Side-chain swaps in a nanobody designed against a DUF2158 domain

The starting design is a 119-residue nanobody (VHH), modelled against the strands and adjoining loops of a DUF2158 domain-containing protein from Micromonosporaceae. All structures and effects on binding described here come from prediction, not from laboratory tests.

Target: MHQQVQLHPGEVLLVGADASVQFEGARALTFRLIRVDTRSTYDGWLWLEGYVLGPTGVALQRRRIFVRREGLRPAL

Starting design: QVQLVESGGGLVQAGGSLRLSCGASGTISSFGEVGWYRQASGKQRELVASIPNEGPPFYADSVKGRFTISRDNAKNTVYLQMNSLKPEDTAVYYCKATRYPPRSSLSYWGQGTQVTVSS

Numbering is sequential along each chain rather than by an antibody scheme. In CDR1, binder Glu33 hydrogen-bonds to target Ser20 and the Val21 backbone, and packs against both residues and Trp45. In CDR2, Pro52 rests on target Trp45 and Phe66, Pro56 on Trp47 and Phe66, and Phe58 on Gln22 and Arg27, while Asn53 and Glu54 lie against target Tyr42. In CDR3, Lys96 forms a salt bridge with target Glu24, and Tyr100 meets Trp45 and Arg68. From the framework, Tyr37 hydrogen-bonds to target Glu24, and Leu47 contacts Val21 and Gln22.

Each mutant is made from, and compared with, the best design so far, called the template. All swaps are in the binder.

(1) Modelling Glu33 to Val with Thr98 to Tyr suggests much poorer binding, and no reliable pose emerges. Valine cannot make the glutamate's hydrogen bonds to target Ser20 and Val21, and tyrosine adds bulk at a CDR3 site that only grazed Val21. Either swap could be responsible.

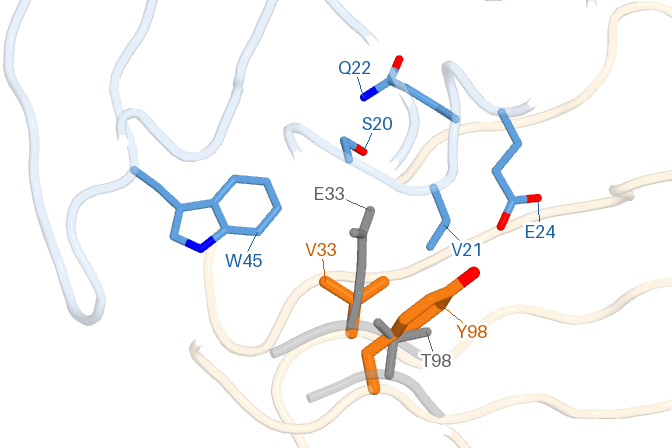
Glu33 to Val and Thr98 to Tyr, overlaid on the template pose near target Ser20, Val21 and Trp45, with old side chains gray, new ones orange and target residues blue. In every panel, a dashed line is a polar contact in that particular model; only those that persist from model to model count as bonds in the text.

(2) The interface with Lys96 to Leu is likely far worse than the template's, and the model cannot place the binder with confidence. Leucine has no charge to pair with target Glu24, so the lost salt bridge is the probable cause.

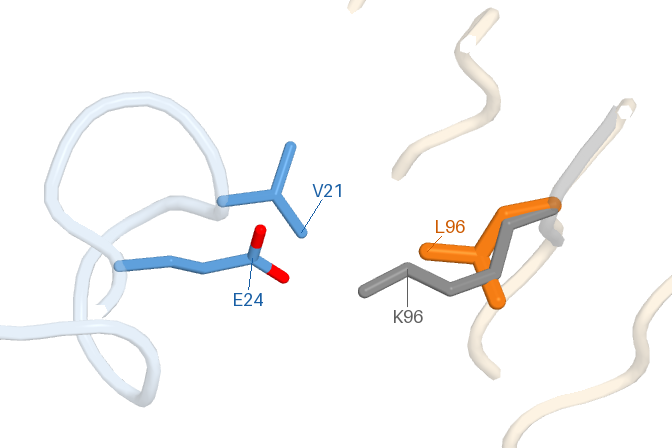
Lys96 to Leu, overlaid on the template pose beside target Val21 and Glu24.

(3) For Glu54 to His, the prediction is that binding improves greatly. Glutamate hydrogen-bonded to target Thr41; histidine bonds to Asp43 instead and still packs on Tyr42. Replacing a negative charge near an aspartate with a ring that can donate a hydrogen bond plausibly explains the gain. This mutant becomes the template.

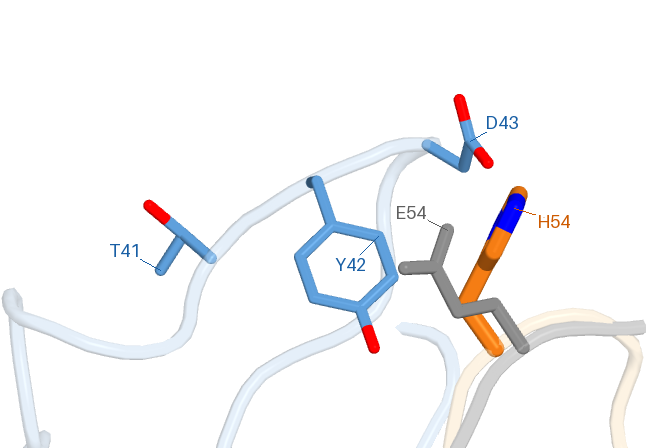
Glu54 to His with target Thr41, Tyr42 and Asp43.

(4) Predicted binding after Ser50 to Asp, His54 to Asn and Ser105 to Tyr is much weaker, with no dependable pose. The mutant gives up the histidine ring at target Tyr42 and Asp43, puts a charge near Val21 and Gln22, and enlarges a serine that brushed Asp18. These effects cannot be separated.

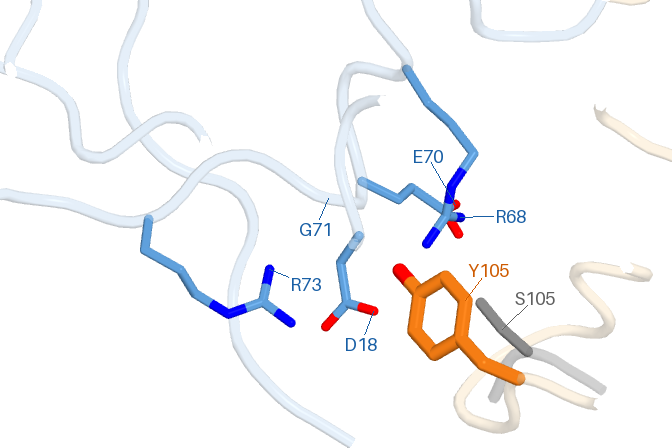
Ser105 to Tyr, overlaid on the template pose near target Asp18, Arg68 and Glu70.

(5) Modelling Gly55 to Val suggests far poorer binding and leaves the pose uncertain. The glycine hardly contacts target Phe66, but it lies within the CDR2 stretch that covers the target's aromatic residues. The loop may need glycine's small size or its backbone freedom.

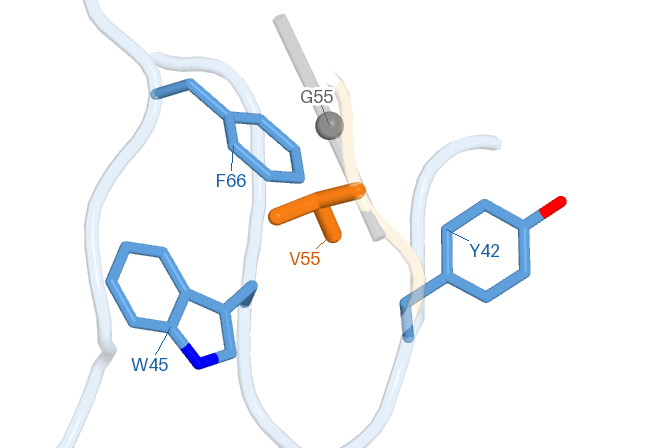
Gly55 to Val with target Tyr42, Trp45 and Phe66.

(6) With Glu33 to Tyr, the interface is likely much worse than the template's, and no convincing complex forms in the model. A large, rigid ring probably cannot fit against target Trp45 while reproducing the carboxylate's bonds to Ser20 and the Val21 backbone. Changing this position alone is enough to upset the prediction.

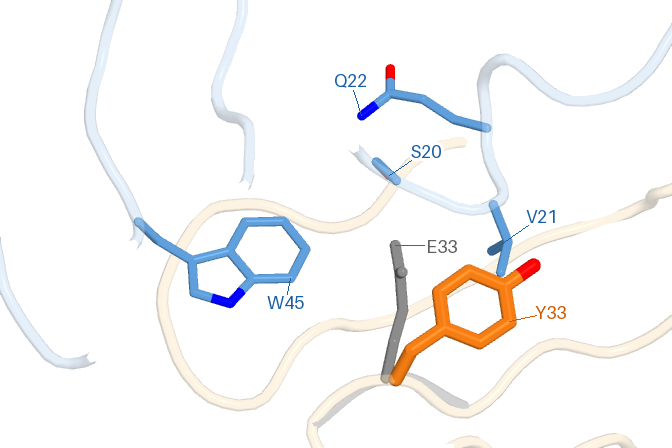
Glu33 to Tyr, overlaid on the template pose near target Ser20, Val21 and Trp45.

(7) The forecast for Pro52 to Ile with Lys96 to Asn is that binding deteriorates sharply, again without a trustworthy pose. Isoleucine replaces a compact ring seated on target Trp45 and Phe66, and asparagine cannot form the salt bridge to Glu24. Since losing Lys96 was already costly alone, this says little about Pro52.

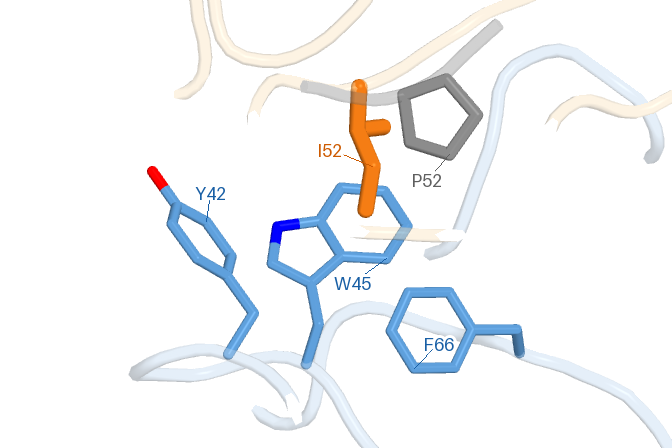
Pro52 to Ile with target Tyr42, Trp45 and Phe66.

(8) Computed binding after Pro56 to Leu and Ser105 to Thr is much weaker. Leucine keeps the proline's contact with target Trp47 but loses Phe66, while residue 105 moves from grazing target Asp18 to grazing Arg68. Binder Glu33 also leaves target Trp45, and binder Leu47 leaves Val21. The proline may help hold the interface in register, though it is not changed alone.

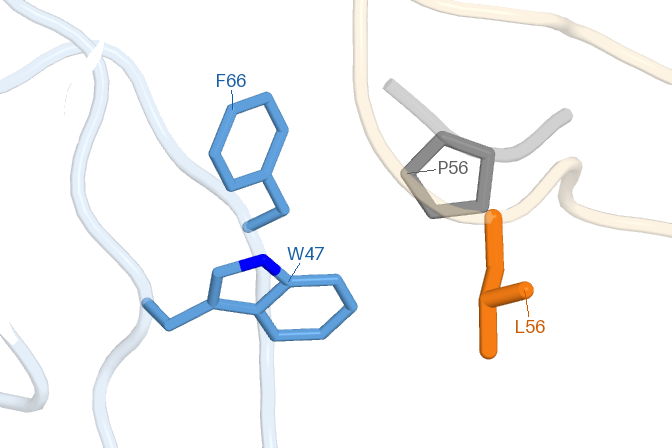
Pro56 to Leu with target Trp47 and Phe66.

(9) Modelling Pro56 to Phe with Tyr100 to Glu suggests poorer binding, in a different pose. Residue 56 abandons target Trp47 and Phe66 and only skims Arg64. Glu100 loses the tyrosine's contact with target Arg68 and makes the contacts with Ser20, Val21 and Trp45 that Glu33 makes in the template. That pocket appears to attract a carboxylate even when the binder sits differently.

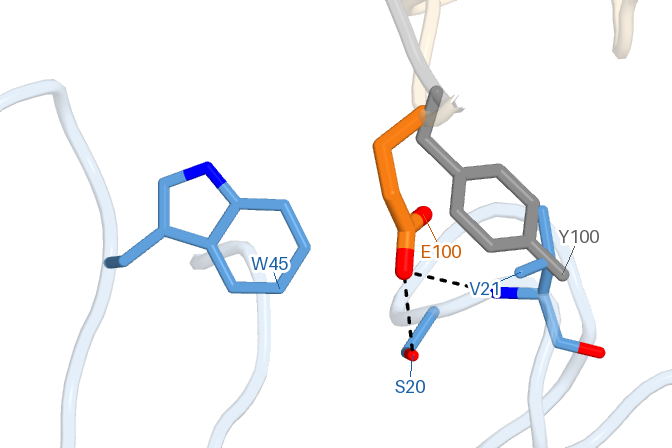
Tyr100 to Glu near target Ser20, Val21 and Trp45, with the old binder overlaid on the new pose.

(10) The interface with Tyr100 to Ile is likely about equal to the template's. Tyrosine packed on target Trp45 and Arg68, whereas isoleucine just reaches Trp45. Binder Pro102 now packs on Arg68, which may compensate, so an aromatic ring seems dispensable here. The template keeps its tyrosine.

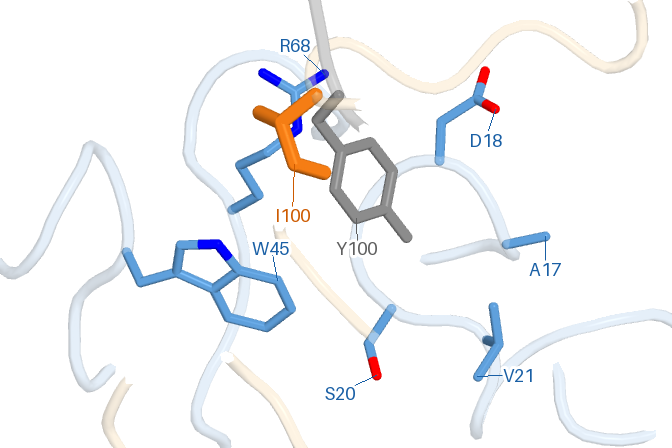
Tyr100 to Ile with nearby target residues, including Trp45 and Arg68.

(11) For Gly55 to Pro with Phe58 to Trp, binding is expected to deteriorate. Proline brushes target Phe66 as glycine did, and tryptophan retains the packing on Gln22 and Arg27. The contacts do not explain the decline; a constrained loop or the larger ring could contribute.

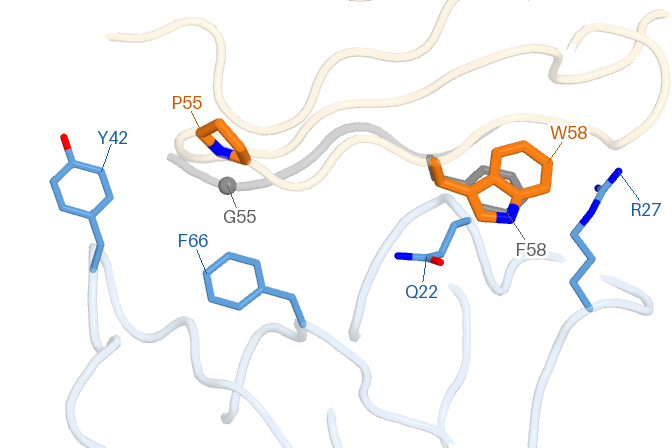
Gly55 to Pro and Phe58 to Trp with target Gln22, Arg27, Tyr42 and Phe66.

(12) Predicted binding after Phe58 to Met is far weaker, and the binder finds no settled position. Methionine is hydrophobic but flexible. It probably cannot replace the flat face that phenylalanine presents to the amide of target Gln22 and the guanidinium of Arg27.

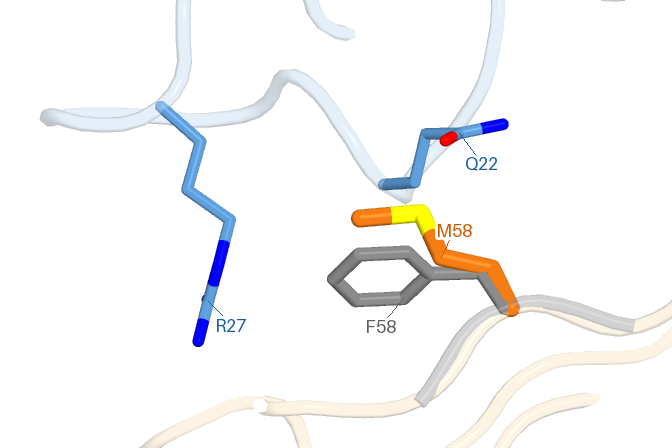
Phe58 to Met, overlaid on the template pose beside target Gln22 and Arg27.

(13) Modelling Glu33 to Asp, Pro52 to Ala and Tyr100 to Asn together suggests much poorer binding. Aspartate preserves the glutamate's contacts, and Asn100 hydrogen-bonds to target Arg68 but loses Trp45. Ala52 keeps target Trp45, yet both it and binder Pro56 lose Phe66, which binder His54 now touches. Reduced proline packing on the aromatic patch is a plausible cause, although no swap is isolated.

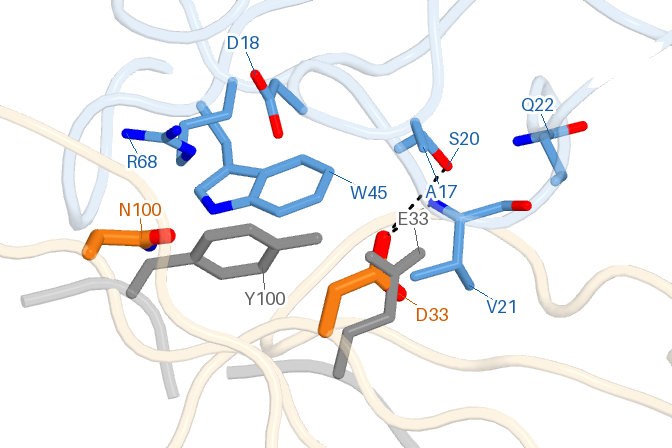
Glu33 to Asp and Tyr100 to Asn with target Ser20, Val21, Trp45 and Arg68.

(14) With Gly55 to Trp, the interface is likely far worse than the template's, and the pose is unresolved. A large aromatic side chain might seem suited to neighbouring target Phe66, but it fares as valine did. This supports the inference that the loop depends on glycine's size or flexibility.

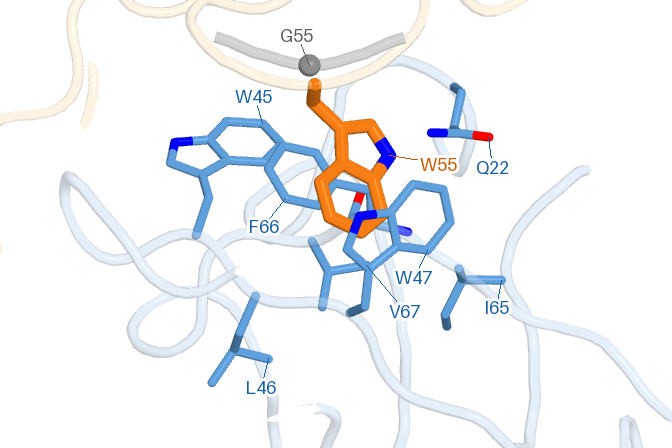
Gly55 to Trp, overlaid on the template pose near target Trp45, Trp47 and Phe66.

(15) The prediction for Phe58 to Asp is that binding deteriorates severely, with no credible pose. Aspartate could in principle pair with target Arg27, but it removes the ring that covered both Arg27 and Gln22. Broad packing appears to matter more here than opposite charge.

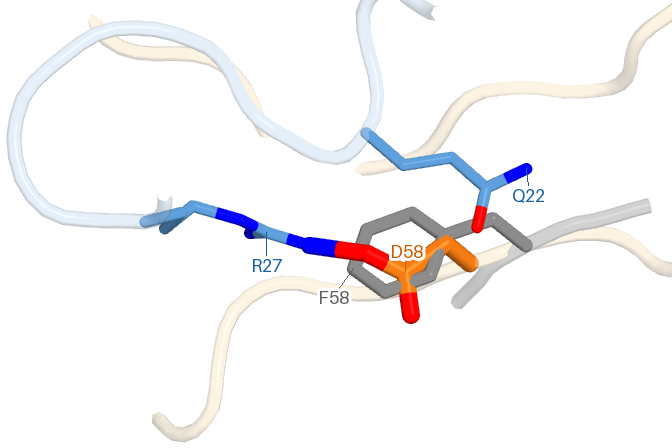
Phe58 to Asp with target Gln22 and Arg27.

(16) Computed binding after Asn53 to Asp, Arg103 to Tyr and Ser105 to Lys is stronger. Lys105 turns a glancing contact with target Asp18 into a salt bridge. Asp53 packs on target Tyr42, where the template's asparagine only skimmed Asp43. Tyr103 makes no stable contact, and the arginine scarcely reached target Met1. Binder Tyr100 gains a hydrogen bond to the target Ala17 backbone, while binder Leu47 loses Val21. The salt bridge is an attractive explanation, but the credit belongs to the set, and all three swaps enter the template.

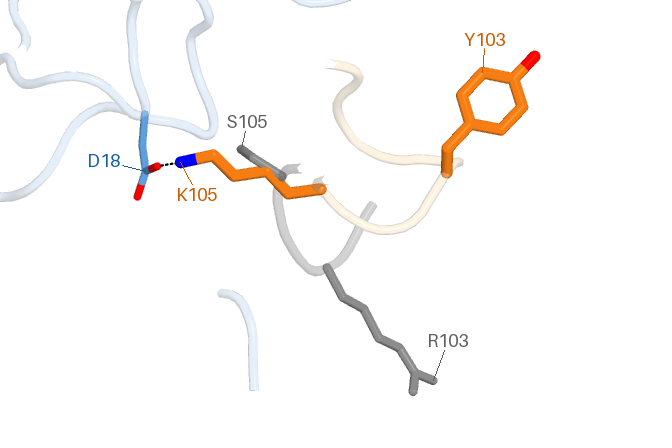
Arg103 to Tyr and Ser105 to Lys with target Asp18, the old binder overlaid on the new pose.

(17) Modelling Phe31 to Leu in CDR1 with Pro102 to Lys in CDR3 suggests better binding. Neither position touches the target consistently before or after, and binder Tyr100 loses its Ala17 hydrogen bond and its packing on Asp18. The contacts therefore do not account for the gain, which may reflect loop shape. Both swaps are carried forward.

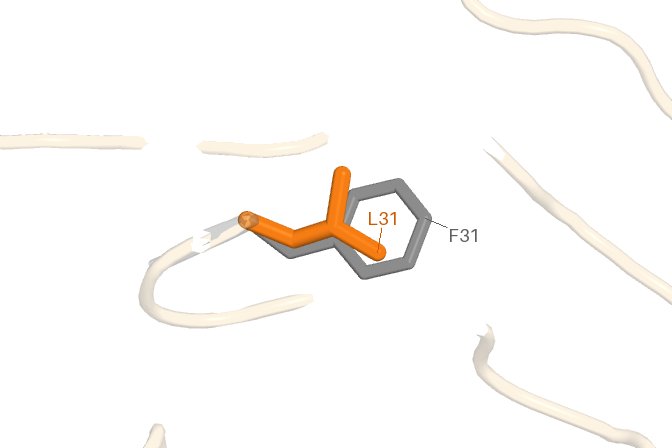
Phe31 to Leu, with no target residue close enough to be drawn.

(18) The interface with Phe58 to His is likely worse than the template's. Histidine packs on target Gln22 and hydrogen-bonds to it, but loses Arg27, which binder Leu47 picks up. The penalty is milder than with methionine or aspartate, consistent with a preference for an aromatic ring broad enough to span both target residues.

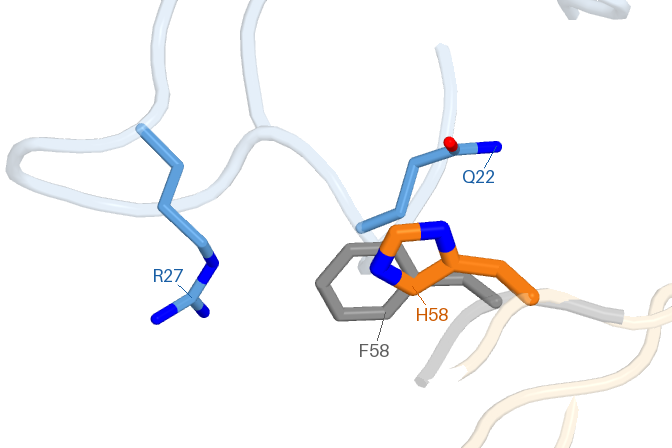
Phe58 to His with target Gln22 and Arg27.

(19) For Ser50 to Pro, Pro56 to Leu and Tyr100 to Gln, binding is expected to deteriorate steeply, and the model offers no firm pose. Proline restricts the backbone near target Val21 and Gln22, leucine replaces the ring on Trp47 and Phe66, and glutamine replaces the one on Arg68. Every mutant lacking Pro56 fares worse, though each also carries other swaps.

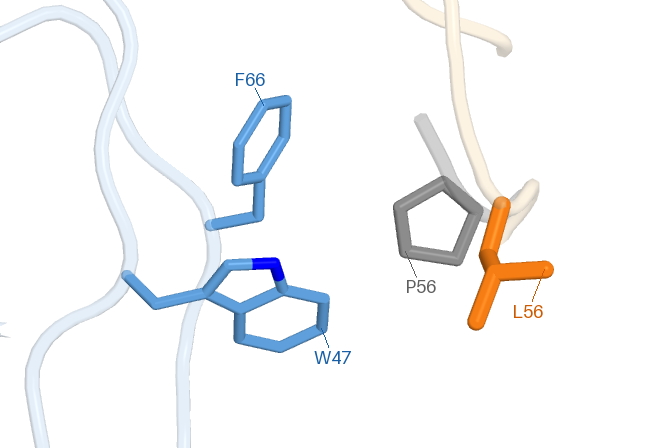
Pro56 to Leu, overlaid on the template pose beside target Trp47 and Phe66.

The best design overall is mutant 17, which combines Phe31 to Leu, Asn53 to Asp, Glu54 to His, Pro102 to Lys, Arg103 to Tyr and Ser105 to Lys. Its interface is modelled with confidence, and its predicted binding is far better than that of the starting design.

Final design: QVQLVESGGGLVQAGGSLRLSCGASGTISSLGEVGWYRQASGKQRELVASIPDHGPPFYADSVKGRFTISRDNAKNTVYLQMNSLKPEDTAVYYCKATRYPKYSKLSYWGQGTQVTVSS

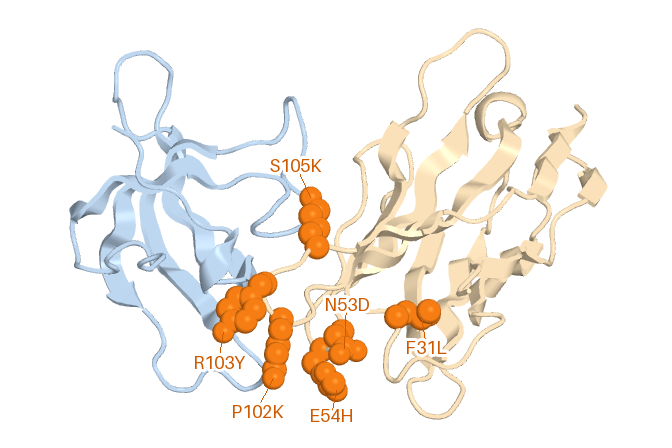
The whole final complex, with the target pale blue, the binder pale orange and side chains that differ from the start as orange spheres.

Against this target, the predictions favor a carboxylate at binder position 33, bonded to target Ser20 and the Val21 backbone, and compact prolines at 52 and 56 over target Trp45, Trp47 and Phe66. They favor glycine at 55, histidine at 54 against target Tyr42, and phenylalanine at 58 across Gln22 and Arg27. Binder Tyr37 remains hydrogen-bonded to target Glu24, and Tyr100 packs on Arg68, although isoleucine is tolerated at 100.

Lysines near the target's acidic residues also appear useful. Lys105 pairs with target Asp18, and both mutants that replace Lys96 fare much worse, although its salt bridge to Glu24 is not among the final modelled contacts. The predictions argue against a bulky ring at 33, added bulk at 55, a non-aromatic residue at 58, an uncharged residue at 96, and swaps that pull the prolines away from target Phe66.